# Side-chain changes in a nanobody against the Delphilin PDZ domain

The surface covered by this nanobody lay on the PDZ domain of mouse Delphilin, running from the end of a helix across several strands to the loops around them. It offered mostly nonpolar side chains and accessible backbone, with a few acidic residues among them.

Here is the target: MPATNQGWPEDFGFQLGGSGPCFVIEVAEGSSAHAGGLRPGDQILEVEGLAVGGLSRERIVRLARRCPRVPPSLGVLPG

And here is the starting binder: DVQLVESGGGLVQPGGSLRLSCAASGRTFSTYIMGWFRQAPGKEREFIGAISLKGGSAYYALSEKGRFTISRDNSKNTLYLQMNSLRPEDTAVYYCAAGGWFFPGRGLAETYWGQGTLVTVSS

Structure prediction before any mutation:
Amino acid sequence: MPATNQGWPEDFGFQLGGSGPCFVIEVAEGSSAHAGGLRPGDQILEVEGLAVGGLSRERIVRLARRCPRVPPSLGVLPG
Amino acid sequence: DVQLVESGGGLVQPGGSLRLSCAASGRTFSTYIMGWFRQAPGKEREFIGAISLKGGSAYYALSEKGRFTISRDNSKNTLYLQMNSLRPEDTAVYYCAAGGWFFPGRGLAETYWGQGTLVTVSS
């Protein structure tokens, strides 16, 4: 588990694609994201309770990296 | 656990309107991000849109082009999809889904799917 969010999402074992809403492209086997149940196709709709479904990937990454909780909680809808 | 039951599907003529409902039972409905999907015969399931916990923010797939509106009524544990200007290519089974919360260290909570309601758009 990384100590900060500065490498989110890659340091947590996943990558994002798409734009509004963004979705998980890949999840590294053995990562904290994989162990936690995140899977390719999952759509990221909230980060720490903030609605992000209309935001670009870059904006979501910036938002998540500034969150005080490590890692930030995510609201997810399967794809 | 939550159980989801879609209703309101049926046969409608091109240009018509239809409102689908998704009734939720079980755990508190207001704790879920909710979404609508559809699957036409022979095609992959397609995301239509989603709505936030309190219904303040709805998000739509770019292909939707403004014909569909998602709303929720947390007091009735019901999600809605208003479909206008329907076209034959909208023919599909429509599903609602309840999203989960991912907390690292606890994992992703279970997500739930309805059984679907058929919408046929045909003259």
């Amino acid at each position: 588990m990384p100590a900060t969010n500065q490498g989110w999402p890659e340091d947590f074992g996943f990558q994002l694609g798409g734009s509004g809403p963004c979705f998980v492209i890949e999840v590294a086997e053995g990562s904290s994201a994989h162990a936690g149940g995140l899977r390719p196709g999952d759509q990221i709709l909230e980060v720490e309770g903030l609605a992000v479904g209309g935001l670009s990937r870059e904006r979501i990454v910036r938002l998540a990296r500034r969150c005080p909780r490590v890692p930030p909680s995510l609201g997810v809808l399967p794809g | 656990d939550v159980q989801l039951v879609e209703s309101g599907g049926g046969l409608v003529q091109p240009g018509g309107s239809l409102r689908l409902s998704c009734a939720a039972s079980g755990r508190t409905f207001s704790t879920y991000i909710m979404g609508w999907f559809r699957q036409a015969p022979g095609k992959e399931r397609e995301f239509i849109g989603a709505i936030s916990l309190k219904g303040g923010s709805a998000y739509y797939a770019l292909s939707e082009k403004g014909r569909f509106t998602i709303s929720r009524d947390n007091s009735k544990n019901t999600l809605y999809l208003q479909m206008n200007s329907l076209r034959p290519e909208d023919t599909a089974v429509y599903y609602c889904a309840a999203g989960g919360w991912f907390f690292p260290g606890r994992g992703l909570a279970e997500t739930y799917w309805g059984q679907g309601t058929l919408v046929t758009v045909s003259s």

Every effect on binding that I describe came from calculation rather than experiment, as did every structure. Residues are numbered sequentially along each chain, with no antibody scheme.

At the start, the binder's CDR3 lay along target strand L74 to L77 and reached the helix at G36. CDR1 met target L45 and E46, CDR2 met the loop around G53, and the framework covered P21, Q43, L77 and P78. Each design was made from the running best, initially this starting binder.

1. G107I replaced a CDR3 glycine that only grazed target G36. The change appeared detrimental to predicted binding and was dropped. No reliable pose emerged, so I can only suggest that the loop had little room for a branched side chain.

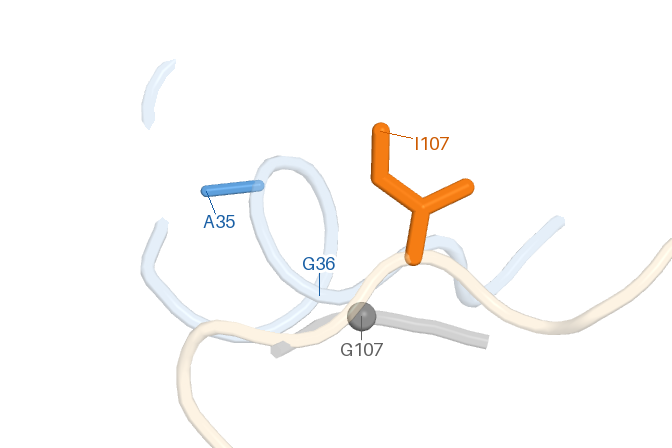
G107I beside target A35 and G36, with the old residue gray, the new one orange and the target's residues blue. The close-ups each come from a single predicted structure, whose polar contacts are dashed; the discussion ignores those that don't recur across predictions.

2. F102Y altered a CDR3 residue that rested on target G36, L38 and L74 and paired its backbone with L74. Predicted affinity increased, making this the running best. Tyrosine kept those contacts and hydrogen-bonded to the backbone of target S32, so the hydroxyl probably added a polar anchor without spoiling the ring's fit. Elsewhere, binder L53 met target E46, while binder T111 eased off P78.

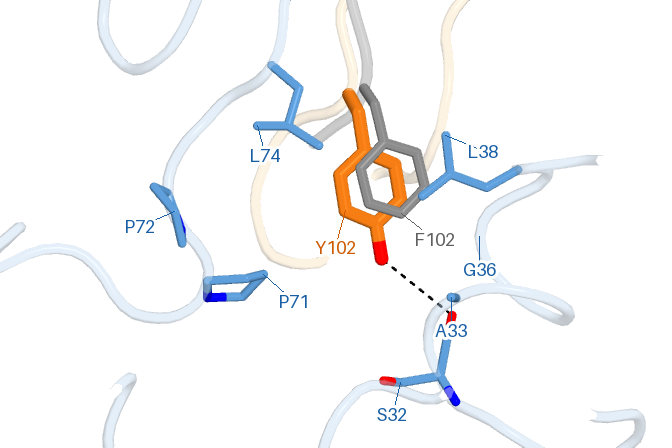
F102Y among target S32, G36, L38 and L74.

3. T111S removed a methyl group from a CDR3 threonine that brushed target P78. Once it was made, the modelled interaction was undermined, and threonine stayed. Serine did lie against P78, but binder F37 lost its contact with that proline, which may have outweighed the gain.

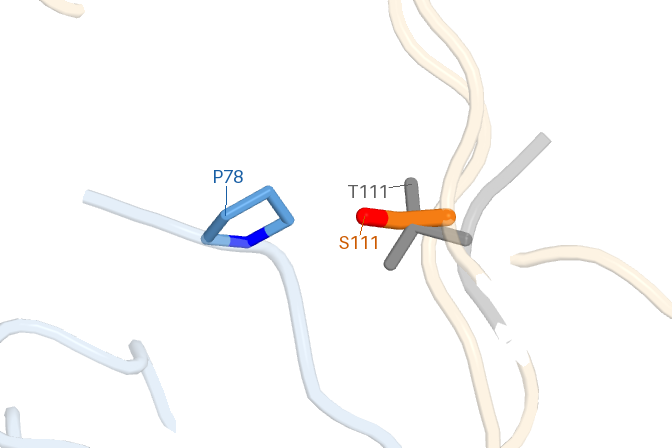
T111S next to target P78.

4. G100Y put a ring on the CDR3 glycine whose backbone hydrogen-bonded to that of target V76. As a result, computed affinity decreased sharply, and glycine was retained. The binder could not be placed with confidence. Backbone pairing requires a close approach, which tyrosine plausibly obstructed.

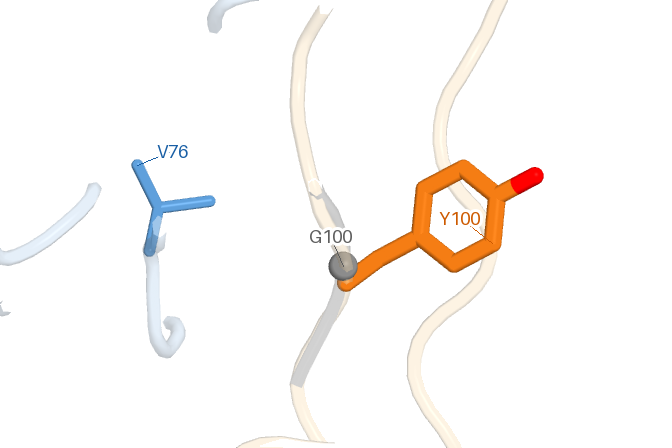
G100Y next to target V76.

5. I33H changed the CDR1 isoleucine lying on target L45, E46, G75 and L77. Following this change, predicted binding was greatly reduced, so it was set aside. The pose was uncertain, but a flat, polar ring may have suited this largely nonpolar patch poorly.

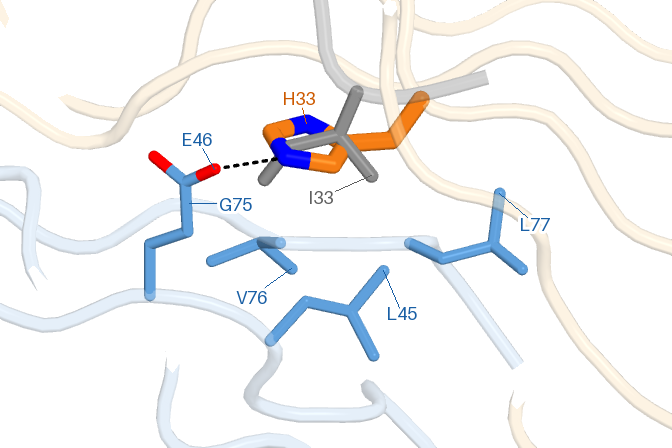
I33H with target L45, E46, G75 and L77.

6. A50V and P104V came together. In CDR2, A50 lightly touched target L45 and L77; in CDR3, P104 sat against R69, P71 and S73. The prediction: a much worse binder, which was not kept. With no dependable structure, this design alone could not assign the loss to either valine.

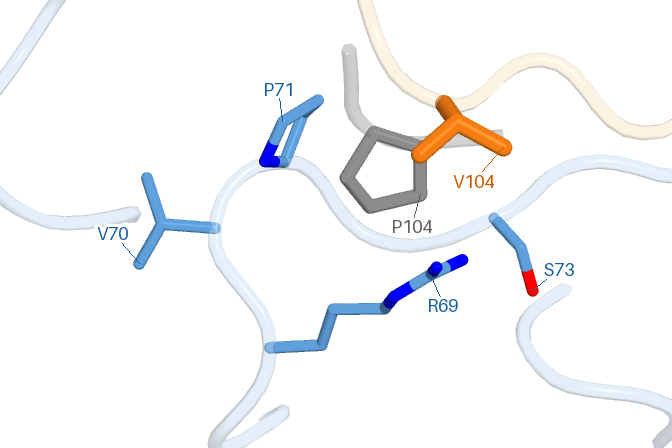
P104V with target R69, P71 and S73.

7. T111D placed a negative charge where threonine skimmed target P78. It appeared highly detrimental to computed binding and was discarded. No convincing complex was obtained. Aspartate is costly to strip of water beside a proline, and target D42 may also have repelled it.

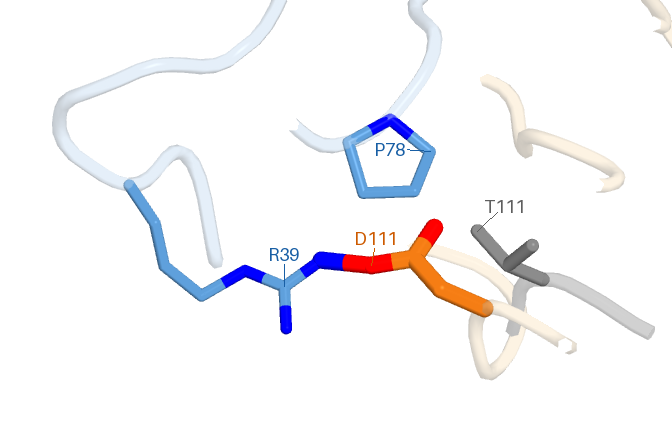
T111D with target R39 and P78.

8. P104L exchanged the proline that lay against target R69, P71 and S73. Relative to the running best, predicted affinity decreased steeply, and proline stayed. The binding geometry was unresolved. Proline restricts the backbone, so leucine may have loosened CDR3 or crowded the target's loop.

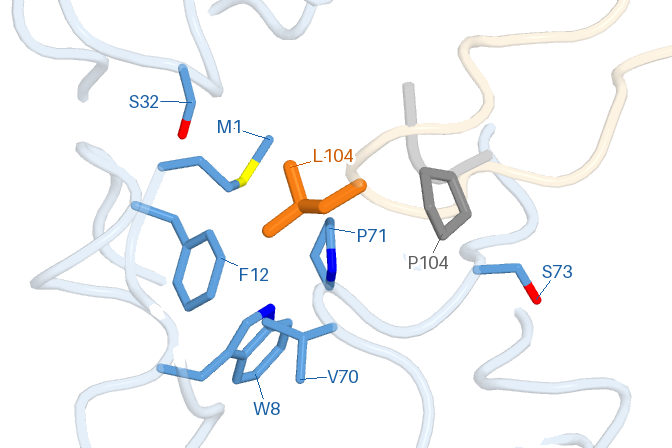
P104L laid onto the earlier design's pose, near target V70, P71 and S73.

9. T31N was paired with L108G. T31, in CDR1, had no consistent target contact, whereas L108, in CDR3, touched target G37 and V76 and made a backbone hydrogen bond with G36. Once both changes were made, the modelled interaction was badly undermined, and neither was kept. Lacking a trustworthy pose, I suspect the loss of leucine's nonpolar bulk, though neither change was tested alone.

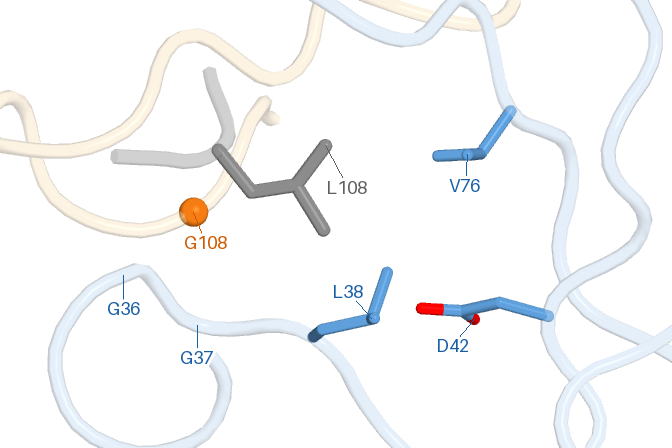
L108G with target G36, G37 and V76.

10. G99R and Y102R put arginines into CDR3. G99 scarcely reached target V76 and L77, while Y102 nestled against G36, L38 and L74 and bonded to S32. As a result, expected affinity fell a long way, and the running best stood. The complex was poorly defined; either long, charged side chain could have been unwelcome on this nonpolar surface.

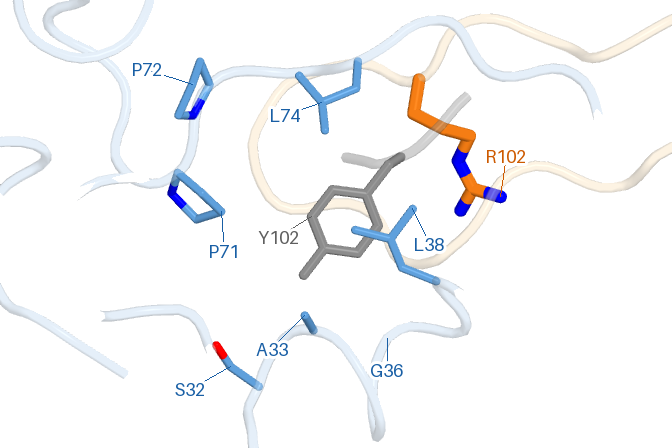
Y102R laid onto the earlier design's pose, among target S32, G36, L38 and L74.

11. W101H shrank the CDR3 ring that covered target E46, L74 and G75. Afterwards, predicted binding was reduced, so tryptophan remained. Histidine reached only G75, and binder L53 lost its packing against target E46. The broad indole was probably needed to span the neighbouring strands.

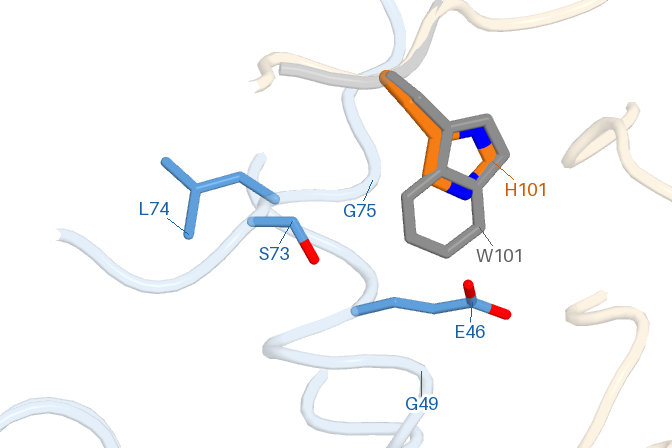
W101H with target E46, L74 and G75.

12. T111Y enlarged the threonine at the fringe of target P78. The computed result: essentially no change in binding, and the running best stayed. Yet tyrosine hydrogen-bonded to target D42 and lay against D42, V76, L77 and P78. These added contacts did not explain the flat outcome.

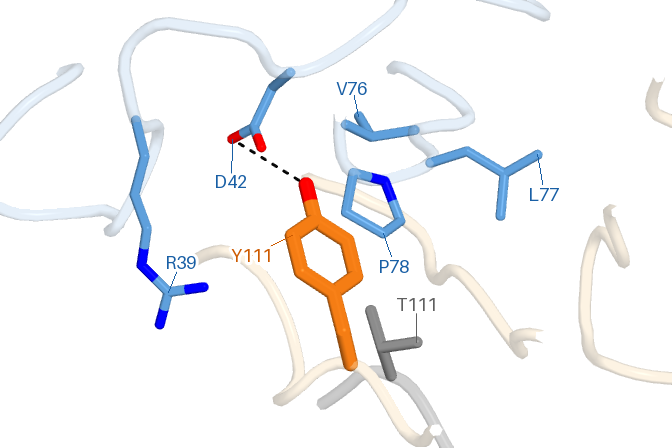
T111Y with target D42, V76, L77 and P78.

13. P104V and T111V replaced the proline on target R69, P71 and S73 and the threonine near P78. Together they appeared very detrimental to predicted binding and were dropped. No pose was credible. Every design lacking P104 fared badly, which pointed to the proline without clearing T111V.

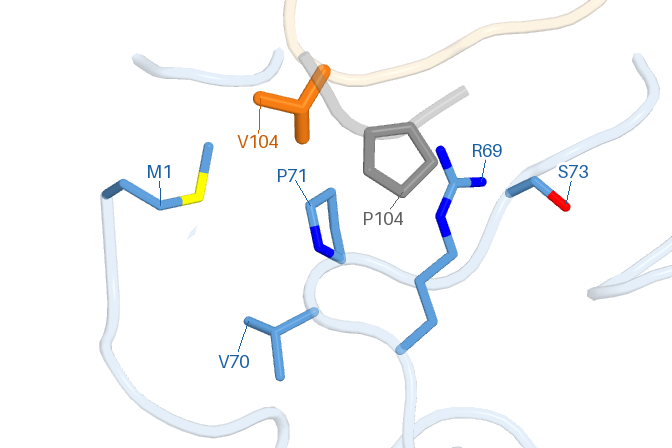
P104V near target R69, V70, P71 and S73.

14. L53S changed a CDR2 leucine that leaned on target E46 and hydrogen-bonded to it through its own backbone. Against the running best, modelled affinity increased, and this design took over. Serine kept the backbone bond and added a side-chain bond to E46; a hydroxyl probably suited the carboxylate better than a hydrocarbon did. Binder W101 also gained contact with target S73, and binder T111 with P78.

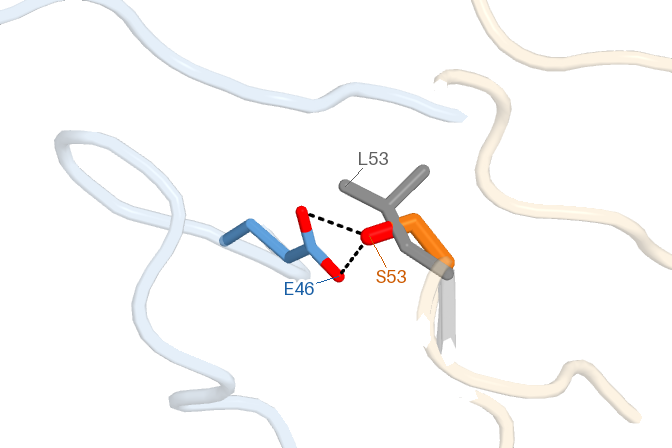
L53S next to target E46.

15. S53L and G107L removed the serine bonded to target E46 and the glycine grazing G36. With both made, the predicted interaction was severely undermined, and neither was carried forward. L107 settled against G36, but L53 hardly reached E46. Binder Y59 lost its contact with target L45 and its bond to G53, and binder W101 left S73. Undoing the serine likely cost something, and bulk at 107 may have added to it.

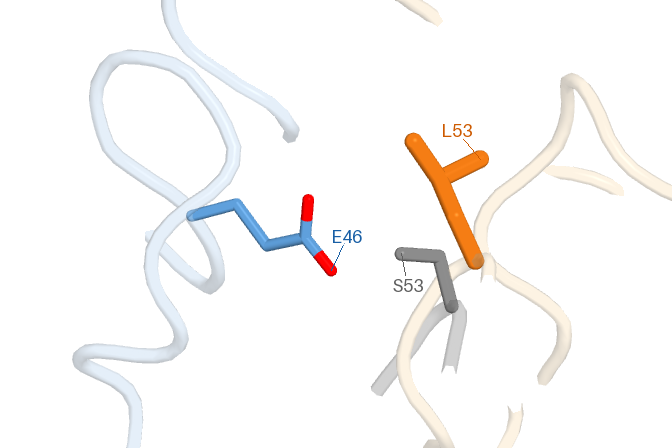
S53L next to target E46.

16. I33R came with Y59H. I33 lay on target L45, E46, G75 and L77, while Y59, in CDR2, covered P21, L45, G53 and G54 and bonded to the G53 backbone. As a result of the pair, computed affinity decreased greatly, and both were rejected. The binder's placement was unreliable. A charge at 33 was a plausible cause, given I33H, but the effects were not separated.

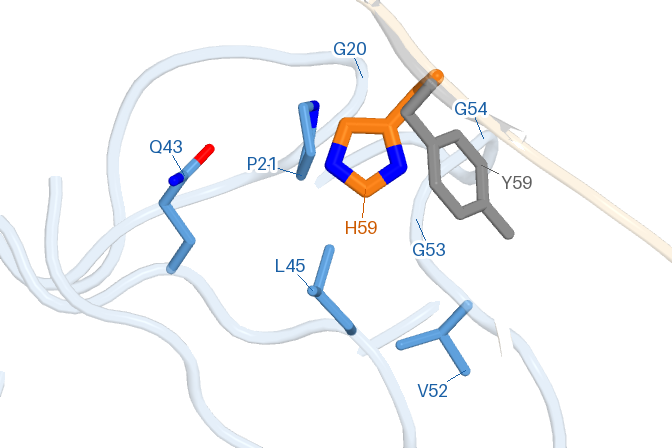
Y59H laid onto the earlier design's pose, with target P21, L45, G53 and G54.

17. I33M put an unbranched chain in place of the isoleucine on target L45, E46, G75 and L77. Following it, predicted binding was much reduced, and isoleucine stayed. Methionine traded L77 for V76, and binder W101 lost target S73. Such small shifts hardly explained so large a loss; perhaps the site preferred a shorter, stiffer side chain.

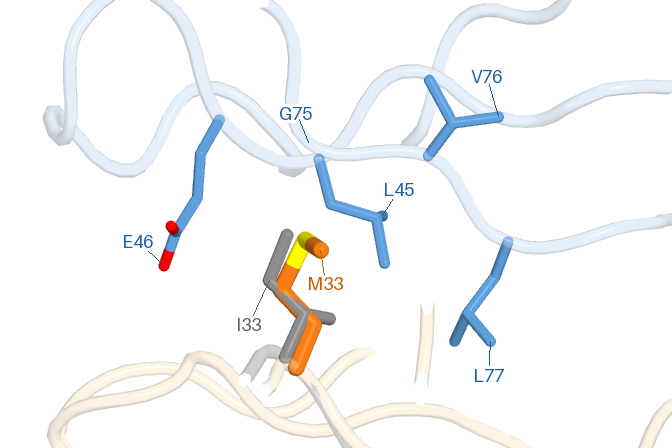
I33M with target L45, E46, G75, V76 and L77.

18. I33V and Y59V shortened that same isoleucine and the tyrosine spanning target P21, L45, G53 and G54. The prediction: a better binder, and the new running best. V33 kept L45 and E46, V59 kept P21 and G53 without the hydrogen bond, and binder F47 regained contact with target P21. Smaller branched residues may have let the surfaces settle together, but neither change could be credited alone.

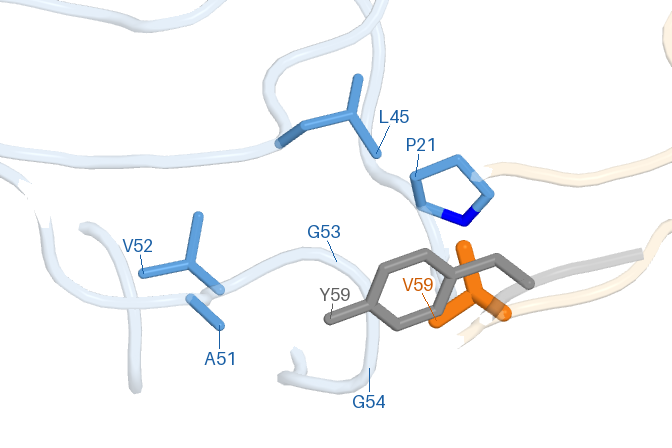
Y59V with target P21, L45, G53 and G54.

That design was the best overall, carrying I33V, L53S, Y59V and F102Y. Its predicted binding ranked far above the start, and its interface was modelled with confidence.

Here is its sequence: DVQLVESGGGLVQPGGSLRLSCAASGRTFSTYVMGWFRQAPGKEREFIGAISSKGGSAVYALSEKGRFTISRDNSKNTLYLQMNSLRPEDTAVYYCAAGGWYFPGRGLAETYWGQGTLVTVSS

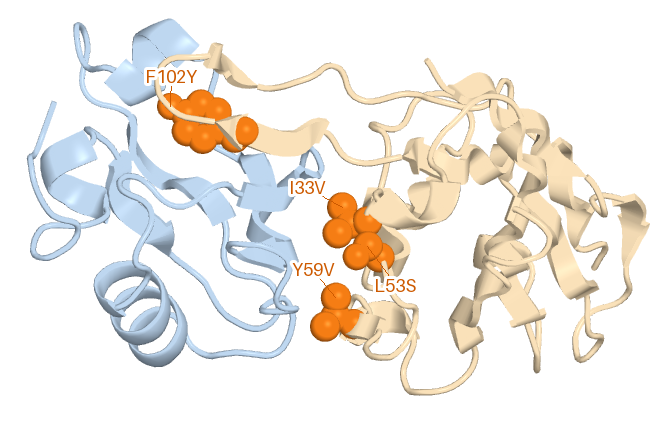
The whole final complex, with the target pale blue, the binder pale orange and the side chains that differ from the start as orange spheres.

So what did this target want from a binder? The predictions favored a CDR3 whose backbone paired with target V76, L74 and G36, through binder G100, Y102 and L108. They favored glycine at 100, a broad tryptophan at 101 and proline at 104. Tyrosine was preferred at 102, although its bond to target S32 was not evident in the final model.

Around that core, they favored a small hydroxyl at binder 53 facing target E46, and compact, branched nonpolar residues at 33 and 59, at least in combination. Framework F37 and W113 covered target P78, and framework F47 covered P21 and Q43, though none was varied.

The changes to avoid, by these predictions, were bulk at binder 100 or 107, histidine or methionine at 33, and serine or especially aspartate at 111. Extra contacts were an unreliable guide: tyrosine at 111 added them for no computed gain, while the paired valines gave some up and ranked higher.